# Substitutions in a nanobody against toxin RelG

The target was the toxin RelG from Bacillota.

Target sequence: MRYNVVFSKTALKQLKKMDNYTKLMLVNWIEKNLGNCEDPRIYGKALKGNLKNQWRYRVGDYRILCNIEDDKLIILVINVGHRREIYK

Starting nanobody, numbered sequentially along the chain: EVQLVESGGGLVQPGGSLRLSCAASGVTADDTLMGWFRQAPGKGREFVATHYRDDTEGRTNYADSVKGRFTISRDNAGNSVYLQMNSLRAEDTAVYYCLFLPIREGDGYRINLYWGQGTQVTVSS

Here is the predicted structure of the unmutated complex.
Amino acid sequence: MRYNVVFSKTALKQLKKMDNYTKLMLVNWIEKNLGNCEDPRIYGKALKGNLKNQWRYRVGDYRILCNIEDDKLIILVINVGHRREIYK
Amino acid sequence: EVQLVESGGGLVQPGGSLRLSCAASGVTADDTLMGWFRQAPGKGREFVATHYRDDTEGRTNYADSVKGRFTISRDNAGNSVYLQMNSLRAEDTAVYYCLFLPIREGDGYRINLYWGQGTQVTVSS
């Protein structure tokens, strides 16, 4: 079974504000590692404790926060941003 | 369905110029990022230049190695991107890949990055 990546309106706004190279780096990473993947949890870690549906990925100094909807096979990107800014 | 058509490569002497073109078709988007990466033999793909168009103004970025020599530009309304390469050096020899990132506004939409087939640029005396 394979997952699809979908962006929230908030995550799209965050992505649009980034410089061009950062946009490409993050999108390329997402497509390569999460696009049509079988295991969305292989590279990241739970955002909070034992909550397996709220997942975080690290790409350099940037973070990708997702809600994994296993029943729909969707990785919903909720936020993207620099590590110093995204946890606030 | 999405297609990228690249052109403009070739053989040129050091100090010469070339103009690369890339046209994207098969999708509509609110914002578009287009640009160029290059790959020399035995190396990974290296960033060259990008142009991002939103509803206000475009934004450009260049690799330090090409600033002042290369200029990226776009057509007014279409999905074509151009790279004017001046003062070419042997180190610019590579396959140049066009990229296209259409971004649609709204929740729940997929974002895909498209790459061209590549066009060879050779700078040799």

All structures and outcomes described here were computed, not measured, and real binding may differ.

## Asp107 to Pro

Asp107, in the binder's CDR3, lay against target Ser8 and Lys9 and hydrogen-bonded to the Lys9 backbone. With proline in place, predicted binding was about the same as for the parent sequence, which was kept. Pro107 made no lasting contact, suggesting that the aspartate's interactions were dispensable.

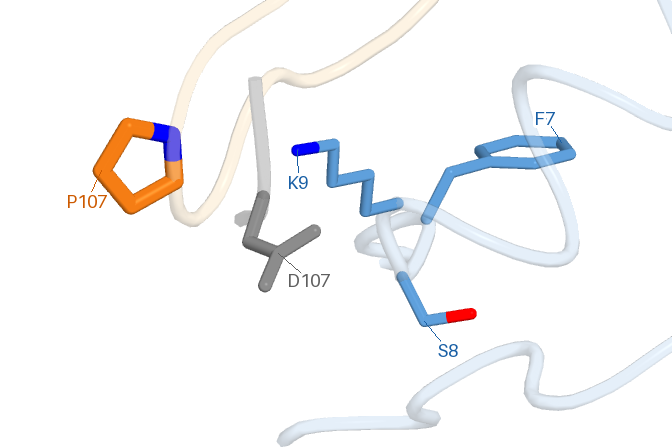
Asp107 to Pro near target Phe7, Ser8 and Lys9, with the old side chain gray, the new one orange and target residues blue. The close-ups each come from a single predicted structure, whose polar contacts are dashed; the description keeps to bonds found in a majority of the models.

## Leu101 to Asn

Leu101 in CDR3 rested on Leu24 and Val27 of a target helix. The design carrying asparagine was expected to fall far short of the parent sequence. No reliable binding pose emerged, probably because a polar amide is a poor partner for two hydrophobic side chains.

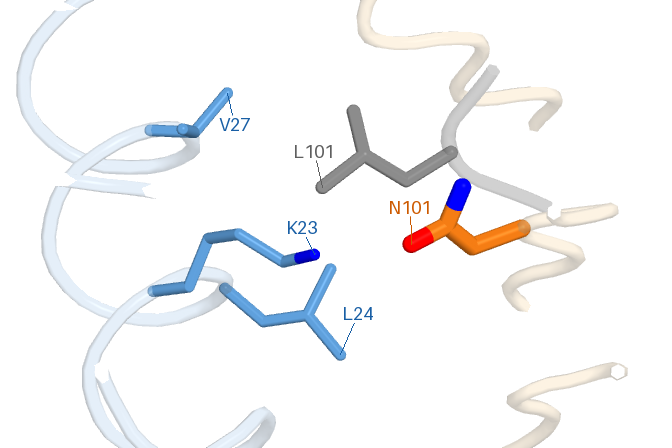
Leu101 to Asn beside target Lys23, Leu24 and Val27.

## Leu33 to Ile and Tyr52 to Ile

Leu33 in CDR1 touched target Asn20 and Leu24, while Tyr52 in CDR2 lay against target Lys23. Together, the substitutions sharply diminished predicted affinity. The binder could not be placed with confidence. Isoleucine branches close to the backbone and may have fitted badly at either site, but the two effects could not be separated.

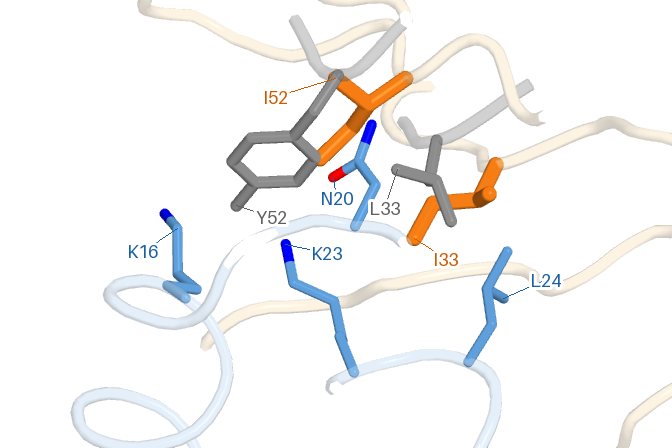
Leu33 to Ile and Tyr52 to Ile, with target Lys16, Asn20, Lys23 and Leu24.

## Thr50 to Ile and Ile103 to Met

Thr50 in CDR2 hydrogen-bonded to target Asn20, and Ile103 in CDR3 touched target Leu12 and Lys16. In this variant, the modelled interaction was weakened. Ile50 contacted Asn20 and Leu24 but had no hydroxyl for the hydrogen bond. Met103 kept both neighbors, while binder Ile111 lost target Val27. Either substitution could have been responsible.

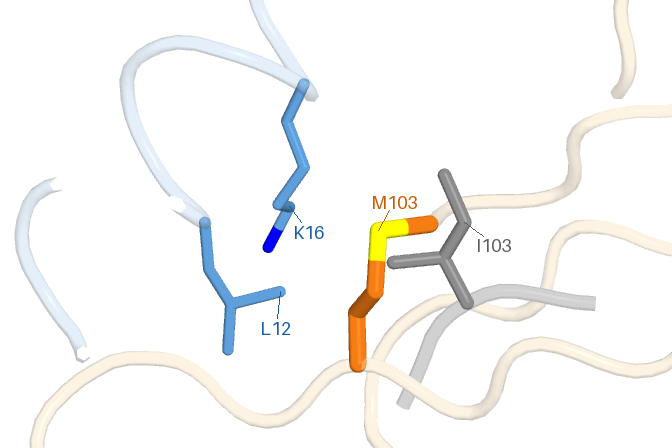
Ile103 to Met beside target Leu12 and Lys16.

## Ile111 to Tyr

Ile111 in CDR3 sat among target Phe7, Leu12 and Val27. Judged against the parent sequence, tyrosine gave much poorer predicted binding. No dependable pose was found, and the large ring probably exceeded the space between these hydrophobic residues.

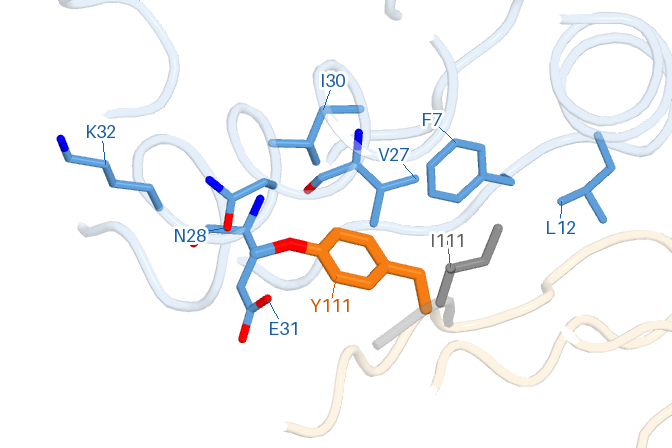
Ile111 to Tyr, with target residues including Phe7, Leu12, Val27 and Glu31.

## Arg104 to Leu

Arg104 in CDR3 only grazed target Leu12. With leucine there, the binder was predicted to bind about as well as before, and the parent sequence stood. Leu104 found no regular partner. Binder Tyr109 gained target Ser8, while Tyr52 lost target Lys23 and Glu105 lost its salt bridge to target Lys16. The arginine apparently contributed little.

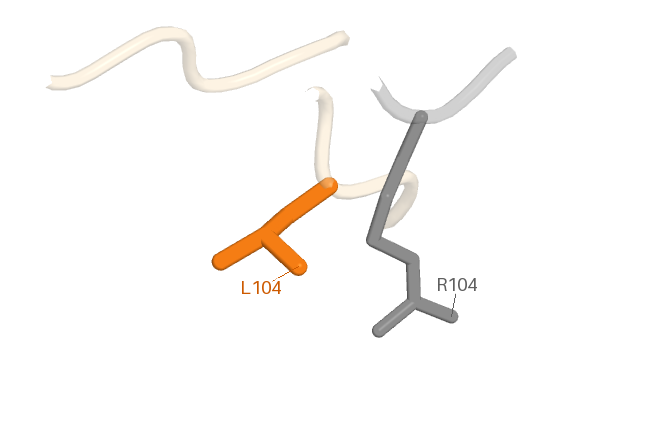
Arg104 to Leu, with no target residue close enough to be drawn.

## Gly108 to Leu

Gly108 in CDR3 formed a main-chain hydrogen bond with Phe7 on a target strand. The leucine design was expected to track the parent sequence closely and did not replace it. Leu108 lay against target Val6, a hydrophobic contact that may have offset the loss of that bond.

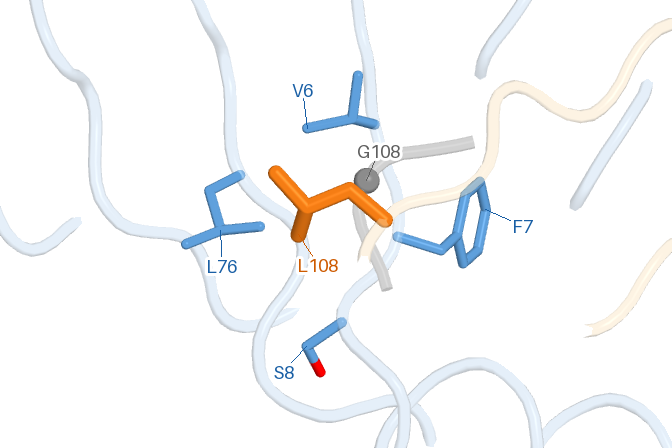
Gly108 to Leu near target Val6, Phe7, Ser8 and Leu76.

## Arg59 to Leu and Leu99 to Ile

Arg59 in CDR2 hydrogen-bonded to the target's Lys16 backbone and, through its own backbone, to Asn20, although it lay near the like charge of Lys23. Leu99 in CDR3 touched target Leu24. The pair greatly reduced computed affinity, leaving no trustworthy pose. Losing arginine's side-chain hydrogen bond may have outweighed any relief of repulsion, though altered packing at position 99 could also have been the cause.

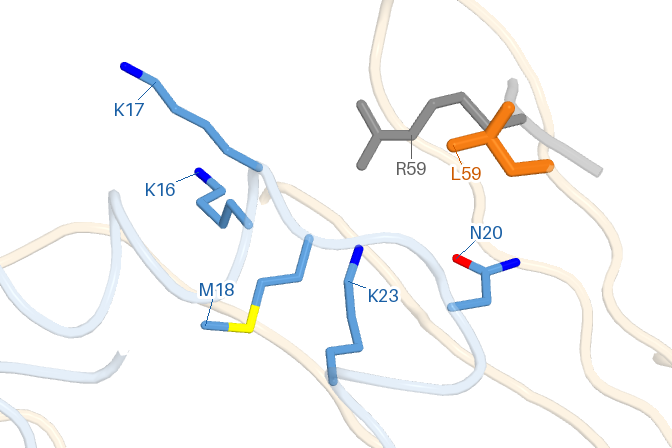
Arg59 to Leu, with target residues including Lys16, Asn20 and Lys23.

## Leu33 to Gln

Binder Leu33 contacted target Asn20 and Leu24. In the glutamine variant, the predicted interaction was weaker. Gln33 kept both contacts and added hydrogen bonds to target Lys23 and the Asn20 backbone, and binder Leu101 gained Lys23. However, binder Thr50 lost its bond to Asn20 and Leu113 lost Leu24. The new polar contacts seemingly did not repay the disturbance around them.

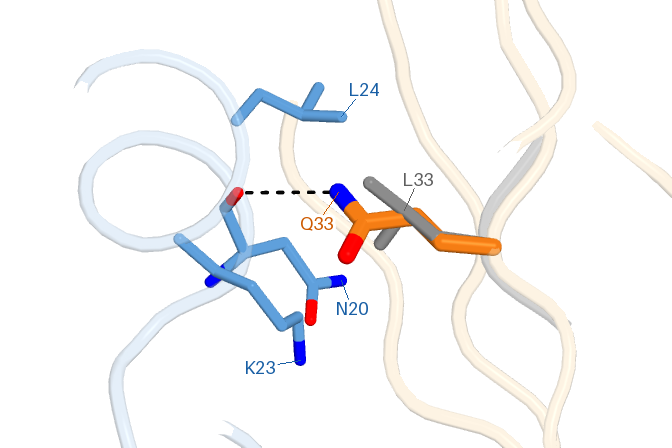
Leu33 to Gln beside target Asn20, Lys23 and Leu24.

## Ile103 to Asp and Gly108 to Gln

Binder Ile103 touched target Leu12 and Lys16, and Gly108 bonded to the target's Phe7 backbone. Relative to the parent sequence, this pair was predicted to bind far less well. The complex had no convincing pose. Since position 108 had tolerated leucine, a charge placed against Leu12 was the likelier problem, although neither substitution was tested alone.

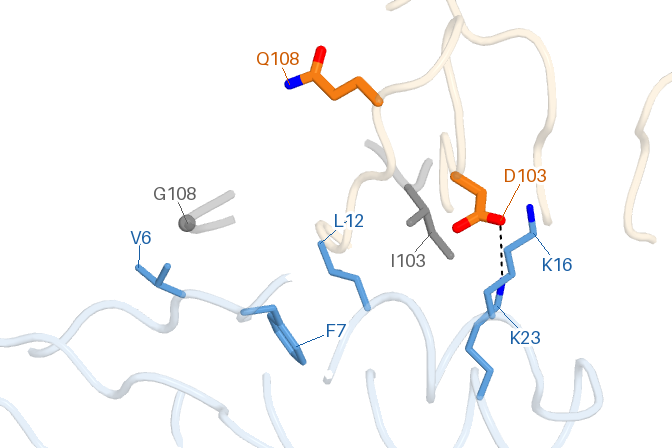
Ile103 to Asp and Gly108 to Gln, with target Val6, Phe7, Leu12, Lys16 and Lys23.

## Ile103 to Met

Binder Ile103, next to target Leu12 and Lys16, was now changed alone. With methionine in place, predicted binding was worse. Met103 kept Lys16 but exchanged Leu12 for target Leu15 and Lys23. Binder Tyr52 lost Lys23, and Glu105 lost its salt bridge to Lys16. The longer, more flexible side chain may have fitted less well, which could also explain the earlier result with Ile50.

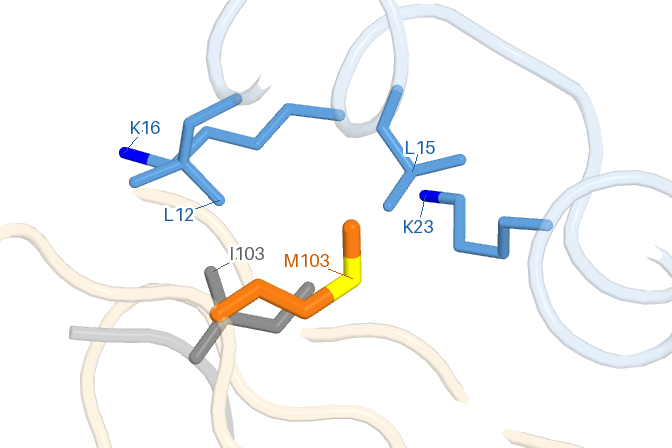
Ile103 to Met among target Leu12, Leu15, Lys16 and Lys23.

## Ile111 to Pro and Asn112 to Thr

Binder Ile111 contacted target Phe7, Leu12 and Val27, while its CDR3 neighbor Asn112 only brushed target Glu31. The design carrying both substitutions was expected to outbind the parent sequence, and it became the new parent.

Pro111 touched Phe7, Leu12 and Leu15, and Thr112 had no persistent contact. Binder Ile103 gained target Lys23 and Arg110 gained Val5, while Leu113 lost Asn28. A compact ring may have suited the hydrophobic patch and steadied the loop, but its effect was not isolated from that of threonine.

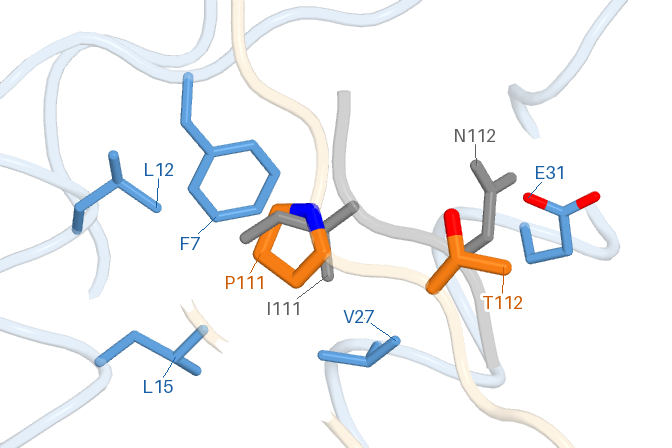
Ile111 to Pro and Asn112 to Thr, with target Phe7, Leu12, Leu15, Val27 and Glu31.

## His51 to Leu

His51 in CDR2 made only marginal contact with target Asn20. Leucine lowered predicted affinity severely. Leu51 had no stable contact, and packing against target Lys23 passed from binder Tyr52 and Ile103 to Leu101, with Tyr52 forming a hydrogen bond instead. These shifts hardly explained so large a loss; the histidine may have supported the shape of CDR2.

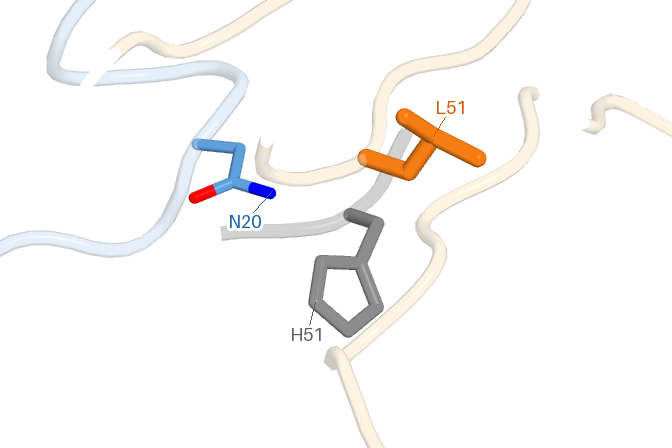
His51 to Leu near target Asn20.

## Arg110 to Tyr and Pro111 to Val

Arg110 in CDR3 touched target Val5 and Phe7 and formed a salt bridge with Glu31, while binder Pro111 met Phe7, Leu12 and Leu15. In this variant, the computed interaction was weakened.

Tyr110 contacted only target Val6, and Val111 touched Phe7 and Val27. Binder Ile103 and Tyr109 gained contacts, but Asp31, Leu33 and Tyr52 lost theirs with target Lys16, Asn20 and Lys23, respectively. Removing either the salt bridge or the proline ring could have shifted the binder.

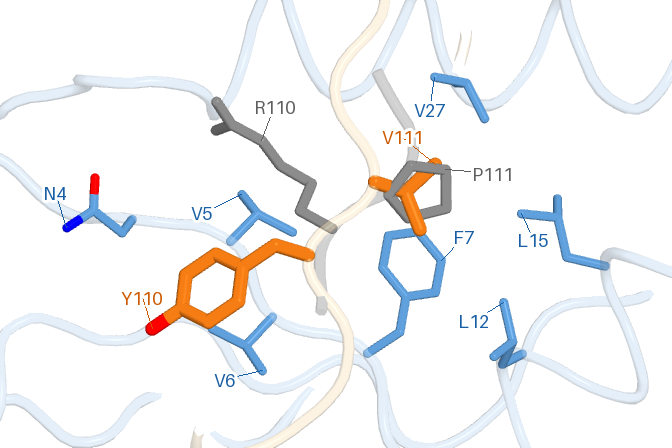
Arg110 to Tyr and Pro111 to Val, with target residues including Val5, Val6, Phe7, Leu12 and Val27.

## Asp54 to Ser

Asp54 in CDR2 had no consistent contact with the target. Compared with the parent sequence, serine conferred improved predicted binding and was carried forward. Ser54 likewise had no partner, so the contacts did not explain the gain.

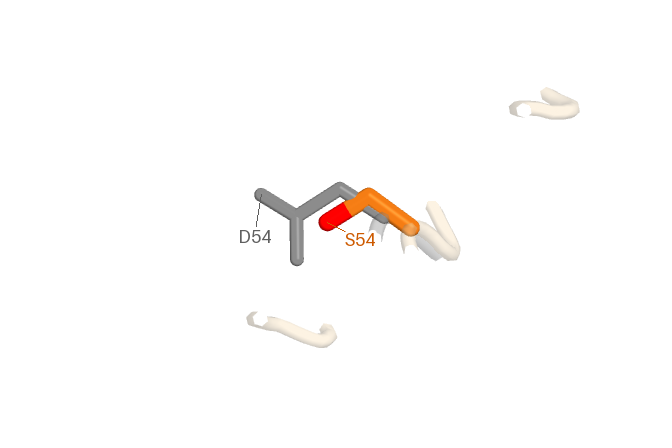
Asp54 to Ser, with no target residue near enough to be drawn.

## Glu105 to Asp

Glu105 in CDR3 formed a salt bridge with target Lys16. With aspartate in place, the binder was predicted to bind better, and this design became the parent sequence. The bridge persisted, and binder Asp107 gained contact with target Ser8 and Lys9. The shorter side chain may have drawn the loop closer while preserving the charge pair.

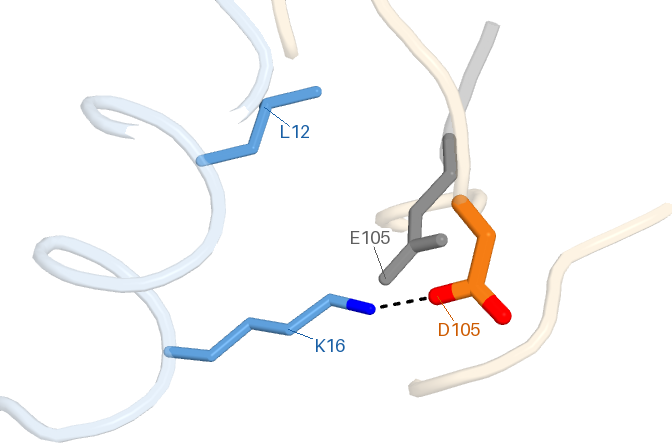
Glu105 to Asp beside target Leu12 and Lys16.

## Ile103 to Leu

In the current parent sequence, Ile103 rested against target Lys16. The leucine design was expected to bind similarly and was not adopted. Leu103 kept that contact. Alongside the methionine and aspartate results, this suggested a preference for a branched hydrophobic side chain.

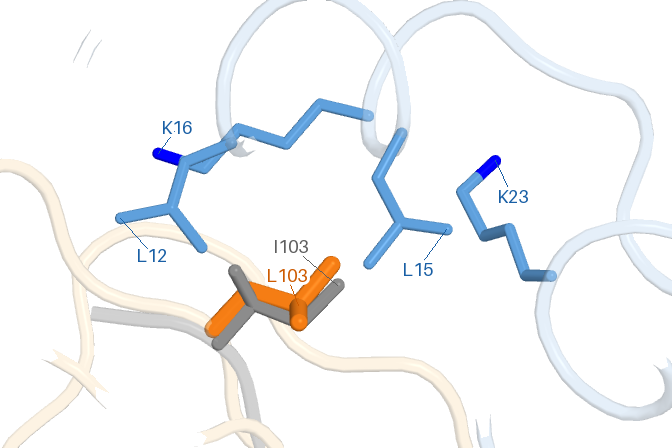
Ile103 to Leu among target Leu12, Leu15, Lys16 and Lys23.

## Tyr52 to Phe and Arg104 to Gly

Binder Tyr52 lay against target Lys23, and Arg104 scarcely reached target Leu12. Together, the substitutions enhanced predicted affinity, and both entered the parent sequence.

Phe52 contacted target Lys16 as well as Lys23, and the Gly104 backbone hydrogen-bonded to Lys16. Binder Ile103 gained target Leu15 and Leu113 gained a backbone bond to Glu31, while Asp107 lost Ser8. The ring probably suited the lysines' hydrocarbon stems, and glycine may have let the loop turn toward Lys16, but neither could be credited alone.

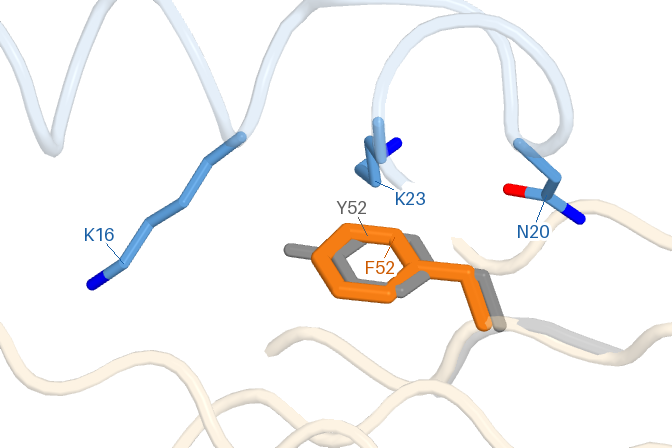
Tyr52 to Phe beside target Lys16, Asn20 and Lys23.

## Pro111 to Asn and Leu113 to Val

Binder Pro111 touched target Phe7, Leu12 and Leu15. Leu113, also in CDR3, contacted target Leu24 and bonded through its backbone to Glu31. In this variant, the modelled interaction was greatly weakened, so the parent sequence was retained.

Asn111 lost Leu15, and Val113 touched Val27 and Glu31 instead of Leu24. Binder Gly104 lost its bond to target Lys16, and Asp107 detached from Lys9. A polar group in the hydrophobic patch, a shorter side chain at 113, or both may have displaced the loop.

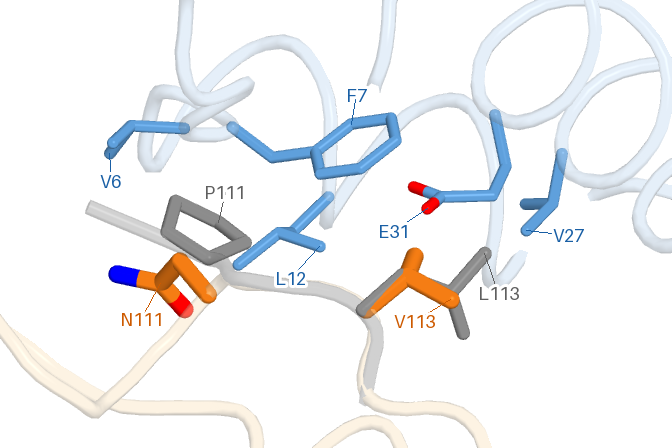
Pro111 to Asn and Leu113 to Val, with the old binder laid onto the new pose near target Val6, Phe7, Leu12, Val27 and Glu31.

## The resulting design and the target's preferences

The best design combined Phe52, Ser54, Gly104, Asp105, Pro111 and Thr112. It was predicted to bind far better than the starting nanobody, with a confidently modelled interface.

Final sequence: EVQLVESGGGLVQPGGSLRLSCAASGVTADDTLMGWFRQAPGKGREFVATHFRSDTEGRTNYADSVKGRFTISRDNAGNSVYLQMNSLRAEDTAVYYCLFLPIGDGDGYRPTLYWGQGTQVTVSS

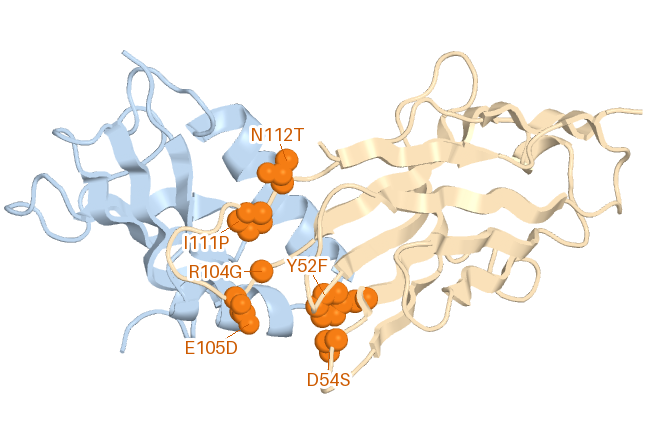
The final complex, with the target pale blue, the binder pale orange and side chains that differ from the start shown as orange spheres.

The predictions favored hydrophobic side chains of modest size over two target patches: leucines at binder positions 33, 99, 101 and 113 against Leu24 and Val27, and proline at 111 against Phe7, Leu12 and Leu15. Isoleucine or leucine suited binder position 103, with an aromatic ring at 52 against target Lys16 and Lys23.

Around these, the favored design kept the acidic Asp31 and Asp105 and the Gly104 backbone for target Lys16. Binder Thr50, Arg59 and Asn61 hydrogen-bonded to target Asn20, and the backbone of positions 108 and 109 paired with target Phe7. Binder positions 104, 107 and 108 each tolerated a nonpolar replacement.

The predictions argued against polar residues at binder positions 33 and 101, methionine at 103, tyrosine at 111 and leucine at 51. Evidence from paired substitutions, which was less certain, also discouraged polar groups at 103 and 111 and the removal of Arg59 or Arg110.